Editing a minibinder against molybdopterin synthase catalytic subunit

The target is the molybdopterin synthase catalytic subunit from Planctomycetota: MAERWEPVEVQVRDGPLDGARVDSWRPEGAGAVVVFEGIVRSEEDGRPIEGLEYEAYEPMAGRQMERICRELIDRYGLIAMRVAHSRGLVPVGACSFRLWVASAHRKEALQAMDAFIDMLKQDVPIWKRAVRVG

The starting binder is: MIKKKYREVAEKYFEERGDSIEEYKEFQDPDKYLLRVELKNGKKKFVIVDENLKIVKVIEVKY

Co-folded model of the target and the binder:
């Protein structure tokens, strides 16, 4: 079992993201590790849904997320970033996106996390559609 | 680099369909060229162009 870390790790996985153990990822030198989870809510555009269906244009989507991670590490002086994003059906209540950021102090991690999420929505070819209640 | 040709392909594609590009960002992937465009009508699209200057996919930006 290798508990080593890479500066950038990105995965696009079929189905909901399993519970990852946040406390097991602590890159050397980190004084802060911040984790964001995108959870599918029961409503989209004011209407009830059963889930979200995600599509990703691979391998470009993964590479775009890697590029963004490297840019943000350089911009904010971070230690490491890890990303997992779902493809396919993610039901209400399940996790579709998880982002880890490791840095010396909290401010740069929080800033990078917010920036990553904006860039993900704008620049990564991942899209979704609602699965409506029947 | 021949980045202008990729933009021109996308511009022509939308022009032929009665649209025009207002803003874009572009990214080079090893295999393909990705353009994230915003059209005059406010719609946002990803346009993927291959090495042969062919549009291989047009996707609505819907995250």
């Amino acid at each position: 079992m290798a508990e080593r870390w890479e500066p950038v790790e990105v995965q696009v996985r079929d189905g909901p993201l399993d519970g990852a153990r946040v406390d097991s990822w602590r890159p050397e030198g980190a004084g802060a590790v911040v984790v964001f989870e995108g959870i599918v809510r029961s409503e989209e555009d004011g209407r009830p849904i059963e889930g979200l269906e995600y599509e990703a244009y691979e391998p470009m989507a993964g590479r775009q997320m890697e590029r963004i991670c490297r840019e943000l590490i350089d911009r904010y002086g971070l230690i490491a970033m890890r990303v997992a994003h779902s493809r396919g059906l993610v039901p209400v209540g399940a996790c579709s996106f998880r982002l880890w950021v490791a840095s010396a102090h909290r401010k740069e991690a929080l800033q990078a996390m917010d920036a990553f999420i904006d860039m993900l929505k704008q620049d990564v070819p991942i899209w979704k559609r609602a699965v409506r209640v029947g | 680099m021949i980045k202008k040709k990729y933009r021109e392909v996308a511009e022509k594609y939308f022009e032929e369909r009665g649209d025009s590009i207002e803003e874009y960002k572009e990214f080079q992937d090893p295999d393909k060229y990705l353009l994230r465009v915003e059209l005059k009508n406010g719609k946002k699209k990803f346009v993927i162009v291959d090495e042969n200057l062919k549009i291989v996919k047009v996707i609505e930006v819907k995250y």

All structures and binding effects described here are computed predictions, not measurements.

1. F27M, P30E, V56I and Y63H in the binder — predicted call: worse. Binder Y63 lies against target Y54, H85, L120, K121 and I126 and hydrogen-bonds to H85, whereas the smaller histidine only grazes K121. Methionine at 27 keeps target D123 but loses Q64 and R67. These losses probably outweigh the new salt bridge from binder E30 to target R63.

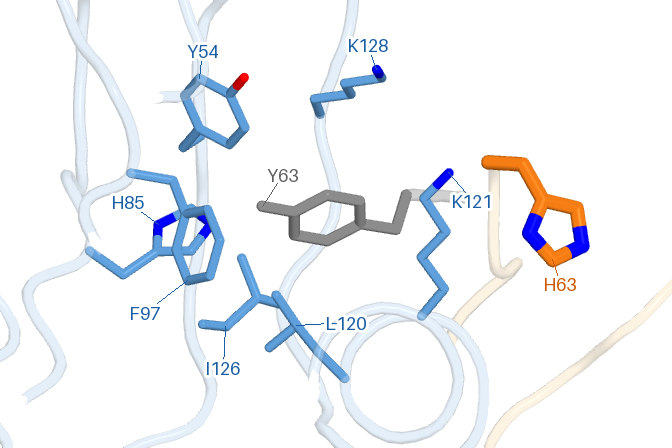
Y63H is shown with the old side chain in gray, the new one in orange, and target residues including Y54, H85 and K121 in blue. Only one of the repeated predictions is pictured each time, with dashes for its possible hydrogen bonds; the text follows the consensus of the predictions, so the two can differ.

2. With F27Y and R36Q, the predicted interaction suffers. Tyrosine keeps the ring's contacts and adds a hydrogen bond to target D123, and glutamine still bonds to the backbone of target Q122. Binder K25 stops packing against target D123, but the contacts offer no clear explanation.

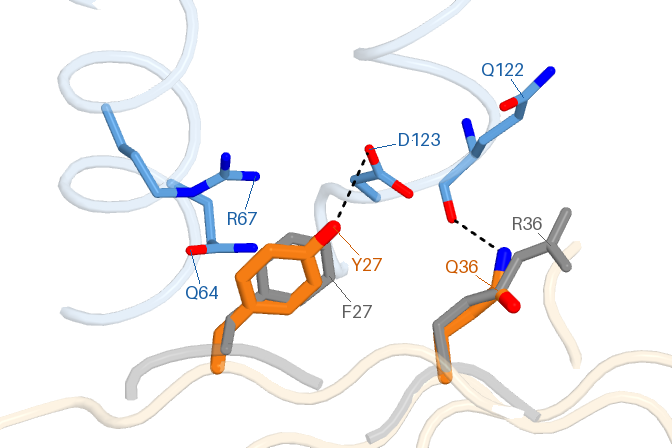
F27Y and R36Q appear with target Q64, R67, Q122 and D123.

3. The modelled outcome of F27Y and L34S is a large loss. The binder can no longer be placed reliably on the target. Its L34 normally rests on target M60, Q64 and P125, and a small, polar serine plausibly leaves that largely nonpolar patch uncovered, though neither edit is tested alone.

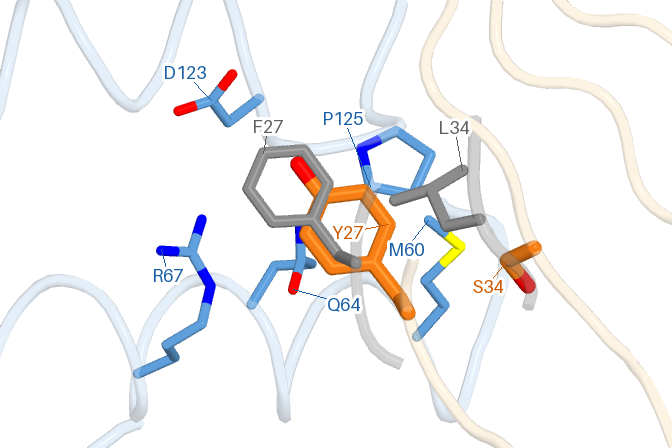
F27Y and L34S appear with target M60, Q64, R67, D123 and P125.

4. K32Y and V61M — predicted call: worse. Both original side chains only skim the target. The tyrosine now meets target M60 and the methionine target Q122, while binder P30 loses touch with target R63. Added bulk can evidently create contacts without improving a design.

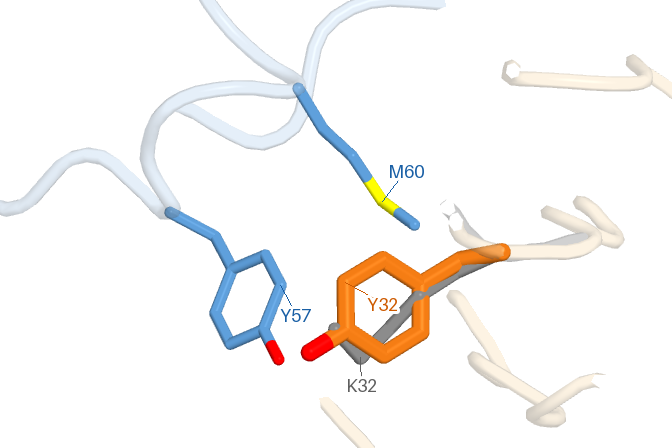
K32Y appears with target Y57 and M60.

5. The predicted interaction of the F27I and I59V variant with the target is essentially unaffected. Isoleucine keeps target Q64 and D123 but gives up R67, and valine still reaches target W127. Target Q64 trades its contact with binder L34 for a hydrogen bond to the backbone of binder Q28, which may help compensate. Neither edit is kept.

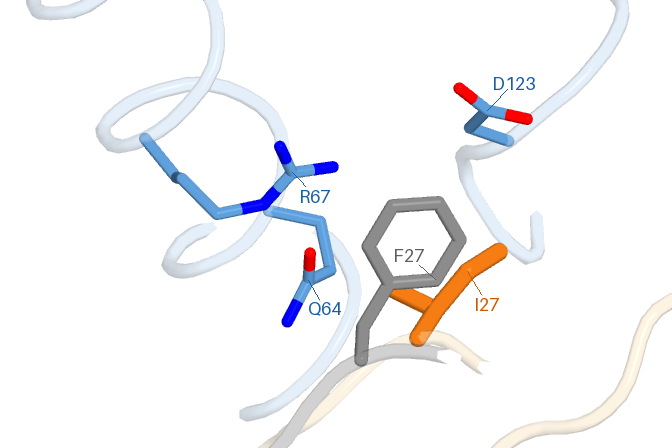
F27I appears with target Q64, R67 and D123.

6. For L34V and K62E, the computed outcome is a large loss of engagement. No reliable complex emerges, so new contacts cannot be read. Valine may be too short to replace leucine against target M60, Q64 and P125. The charge reversal at binder 62, whose backbone pairs with that of target K128, could also contribute.

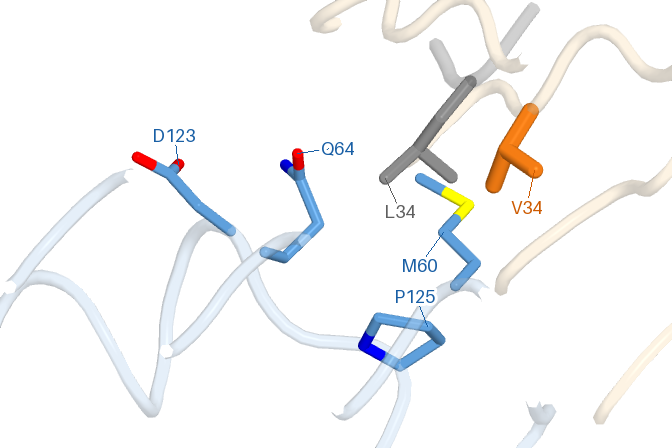
L34V appears with target M60, Q64, D123 and P125.

7. K25E, D29Q, K57Y and Y63H — predicted call: far worse. The binder's placement is again uncertain. The edits remove the charges behind the salt bridges from binder K25 to target D123 and from binder D29 to target R63, and also shrink the well-surrounded terminal tyrosine. Any of these changes could matter.

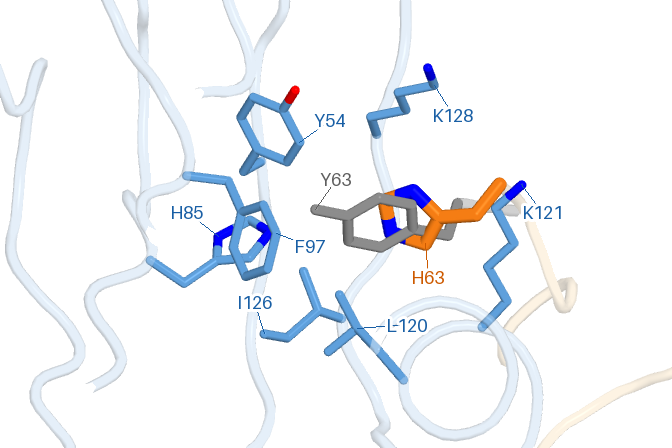
Y63H appears among target residues including Y54, H85, L120 and I126.

8. With I59V alone, the predicted interaction is about the same. Both side chains sit against target W127, so isoleucine's extra carbon seems dispensable. This also suggests that F27I is roughly neutral in variant 5. The starting binder remains the best design so far.

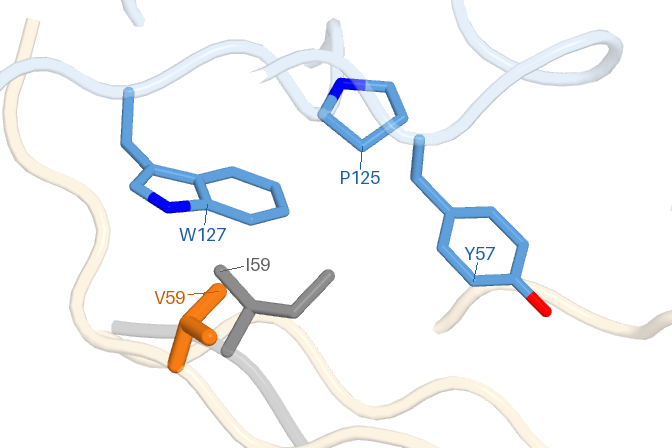
I59V appears with target Y57, P125 and W127.

9. The modelled outcome of F27I and K57L is no appreciable change. Leucine lies against target Y57 and W127, as the lysine does. Binder position 27 retains only target D123, while the backbone of binder Q28 again bonds to target Q64, perhaps offsetting the lost ring. The edits are not carried forward.

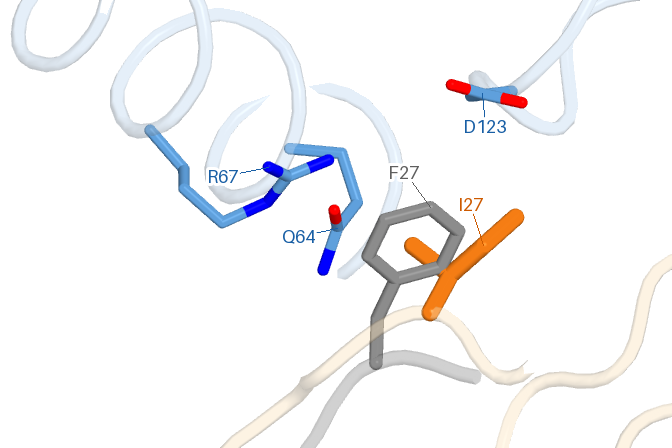
F27I appears beside target Q64, R67 and D123.

10. K57L and K62N — predicted call: better. Leucine offers an uncharged, nonpolar surface to the rings of target Y57 and W127. Asparagine preserves the backbone pairing with target K128 and adds its own hydrogen bond to that backbone. Variant 9 hints that K57L is not enough, but neither edit is isolated. Both enter the best design so far.

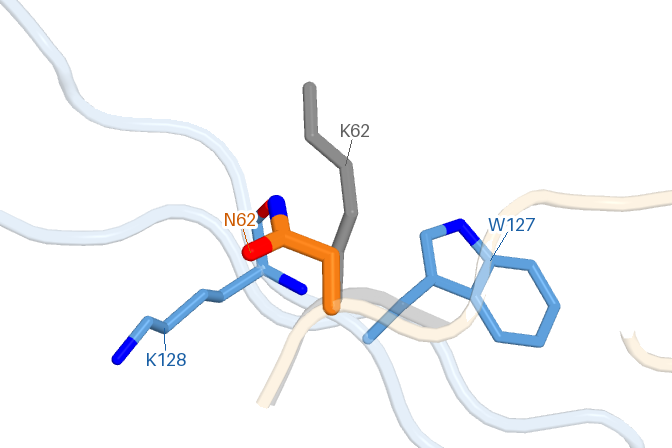
K62N appears with target W127 and K128.

11. The predicted interaction between the target and the L34M variant suffers. Methionine holds on to target M60 and P125 but loses Q64, and new packing of binder D29 against target R63 does not make up the difference. Since both side chains are hydrophobic, leucine's branched shape probably matters on this strand.

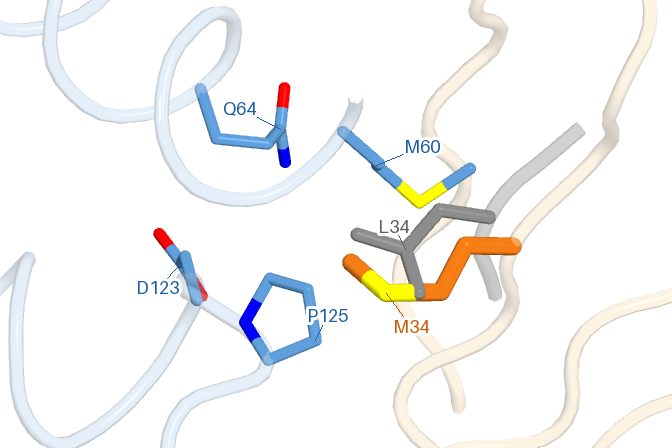
L34M appears with target M60, Q64, D123 and P125.

12. The computed outcome of E26I is an improvement. Neither residue makes lasting contact with the target, so contacts do not explain it. Isoleucine favors β-structure and may steady the binder's first strand, which carries K25, F27 and D29. The edit joins the best design so far.

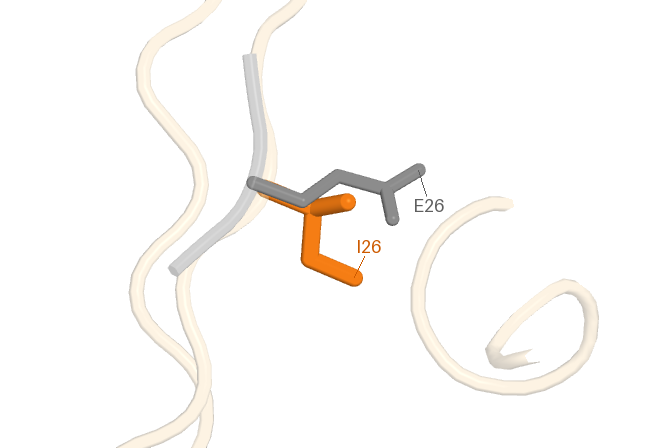
E26I is shown with no target residue near enough to draw.

13. E23K, P30E, K32E and V61N — predicted call: better. Binder E32 gives up the lysine's contact with target M60 but hydrogen-bonds to target Y57. Binder N61 bonds to the backbone of target K121 and Q122, which valine's side chain cannot do. Binder E30 stays against target R63, and binder K23 makes no steady contact. Elsewhere, binder R36 leaves the backbone of target Q122 and replaces binder K25 as the salt-bridge partner of target D123, while binder N62 loses its backbone pairing with target K128. The new hydrogen bonds plausibly drive the gain, though the credit cannot be divided. All four edits are carried forward.

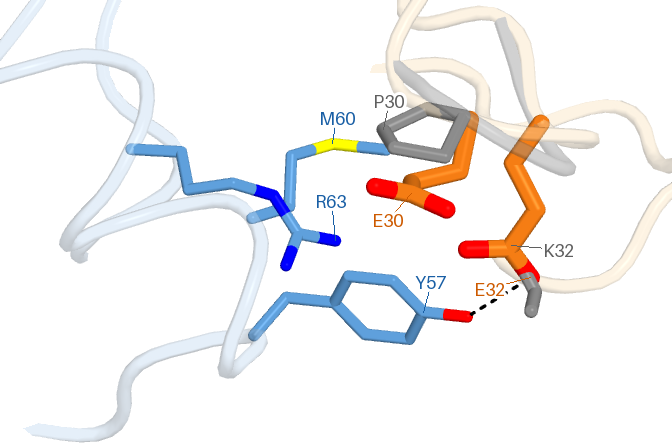
K32E and P30E appear with target Y57, M60 and R63.

14. With F27I and E32Q, the predicted interaction suffers. Glutamine keeps the hydrogen bond to target Y57, but isoleucine loses target Q64 and R67. Binder L34 also parts from target Q64, and binder N61 from the backbone of target Q122. Because F27I is tolerated earlier, the cause may be the lost charge at 32 or a greater need for the ring in this design.

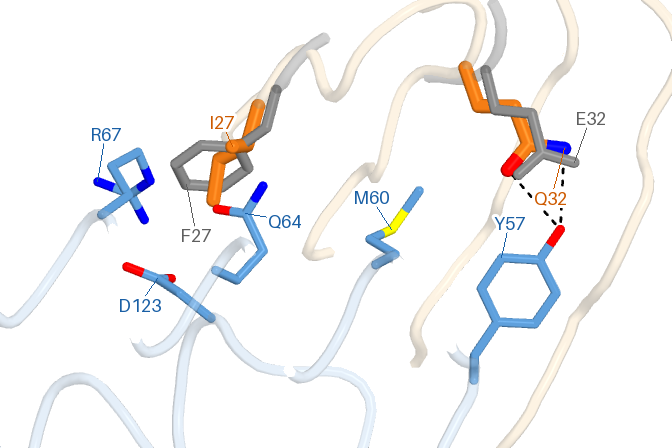
F27I and E32Q appear with target Y57, M60, Q64, R67 and D123.

15. The modelled outcome of F27W, E32D, E60M and N61V is a loss. Tryptophan keeps phenylalanine's contacts, and binder position 60 still only brushes target W127. The shorter aspartate no longer bonds to target Y57, nor does valine bond to the backbone of target K121 and Q122. Those missing hydrogen bonds are a likely cause, despite salt bridges gained elsewhere.

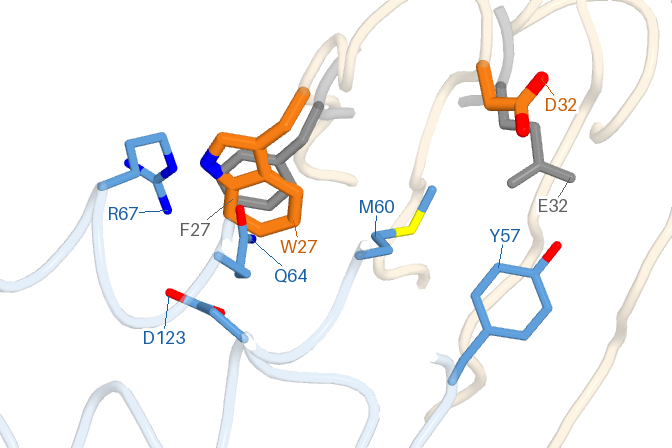
F27W and E32D appear with target Y57, M60, Q64, R67 and D123.

16. R7L and I59V — predicted call: no real difference. Binder position 7 sits in a helix without steady target contact, and valine at 59 once more maintains the packing against target W127. The best design so far is unchanged.

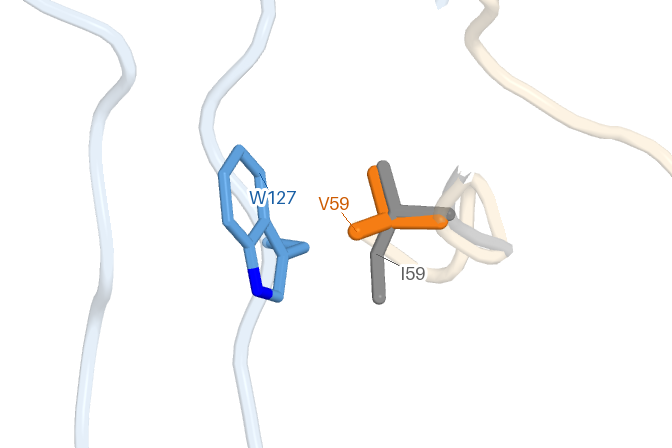
I59V appears beside target W127.

17. The predicted interaction of the E15K and D50S variant is largely unaffected. Neither binder position, one in the helix and one in the third strand, engages the target before or after, which probably explains why the change in charge matters so little. Neither edit is kept.

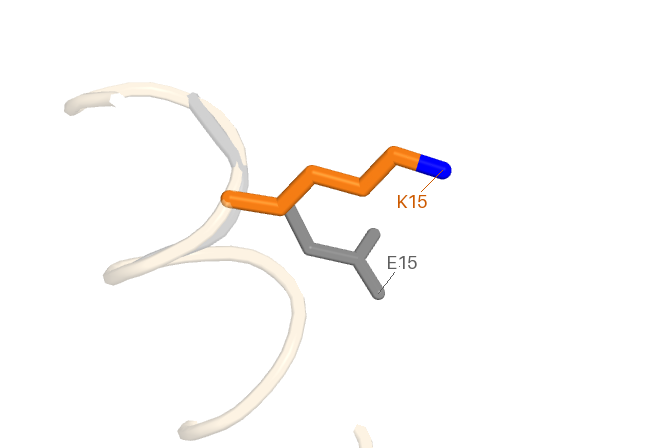
E15K is shown with no target residue within drawing range.

18. For F27I and E32R, the computed outcome is a large loss. Isoleucine again keeps only target D123, while arginine abandons target Y57 and lies against target M60. Variant 14 shares F27I and fares less badly, so arginine appears to suit binder position 32 less well than glutamine, perhaps through the lost hydrogen bond or its positive charge.

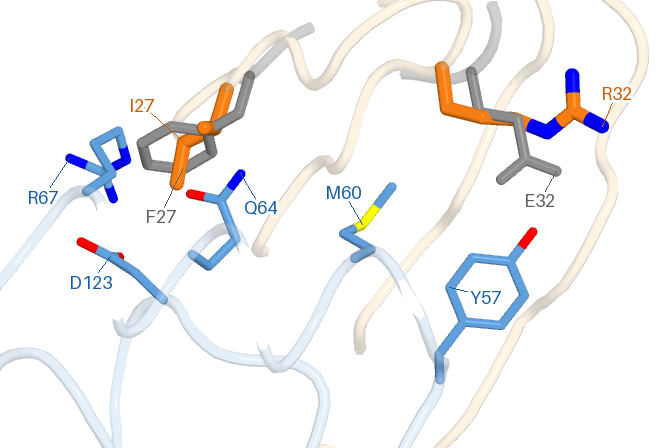
F27I and E32R appear with target Y57, M60, Q64, R67 and D123.

19. F27I, D29N, L35V and N61D — predicted call: far worse. Binder N29 trades the salt bridge with target R63 for hydrogen bonds to target R63 and Q64. Binder D61, lacking asparagine's donor group, loses the bonds to the backbone of target K121 and Q122 and rests on target W127, which binder L57 no longer touches. Binder I27 keeps only target D123, and binder position 35 has no steady target contact. Several losses probably add up.

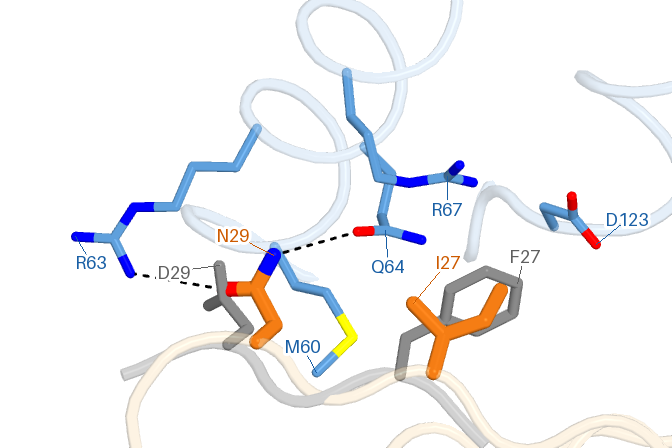
D29N and F27I appear with target M60, R63, Q64, R67 and D123.

The best design overall is variant 13, which carries E23K, E26I, P30E, K32E, K57L, V61N and K62N. Its interface is modelled with confidence, and it is predicted to bind far better than the starting design.

Its sequence is: MIKKKYREVAEKYFEERGDSIEKYKIFQDEDEYLLRVELKNGKKKFVIVDENLKIVLVIENNY

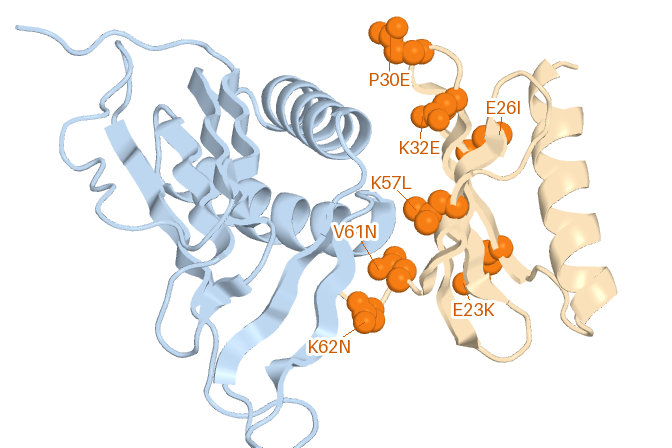
The final complex shows the target in pale blue and the binder in pale orange, with side chains that differ from the start as orange spheres.

Against this target, the predictions favor a binder sheet with a well-fitted nonpolar face. Binder L34 covers target M60, Q64 and P125, binder F46 covers target Q122 through P125, and binder I48, V56, L57 and I59 spread over target Y57, M60 and W127. Leucine is preferred at 34, whereas 59 accepts isoleucine or valine. Binder F27 lies across target Q64, R67 and D123, and no variant that replaces it comes out ahead. Binder Y63 adds broad packing and a hydrogen bond to target H85.

Around that face, the predictions favor polar groups of suitable reach and charge: aspartate at binder 29 for target R63, glutamate at 32 for target Y57, arginine at 36 for target D123, and asparagines at 61 and 62 for the target backbone at K121, Q122 and K128. Isoleucine at binder 26 helps without any steady contact.

The predictions disfavor methionine at binder 34 and arginine at 32. Variants with a smaller residue at 34, histidine at 63, a neutral amide at 29 or a replacement for N61 also fare worse, although those edits always come with others and their individual costs remain uncertain.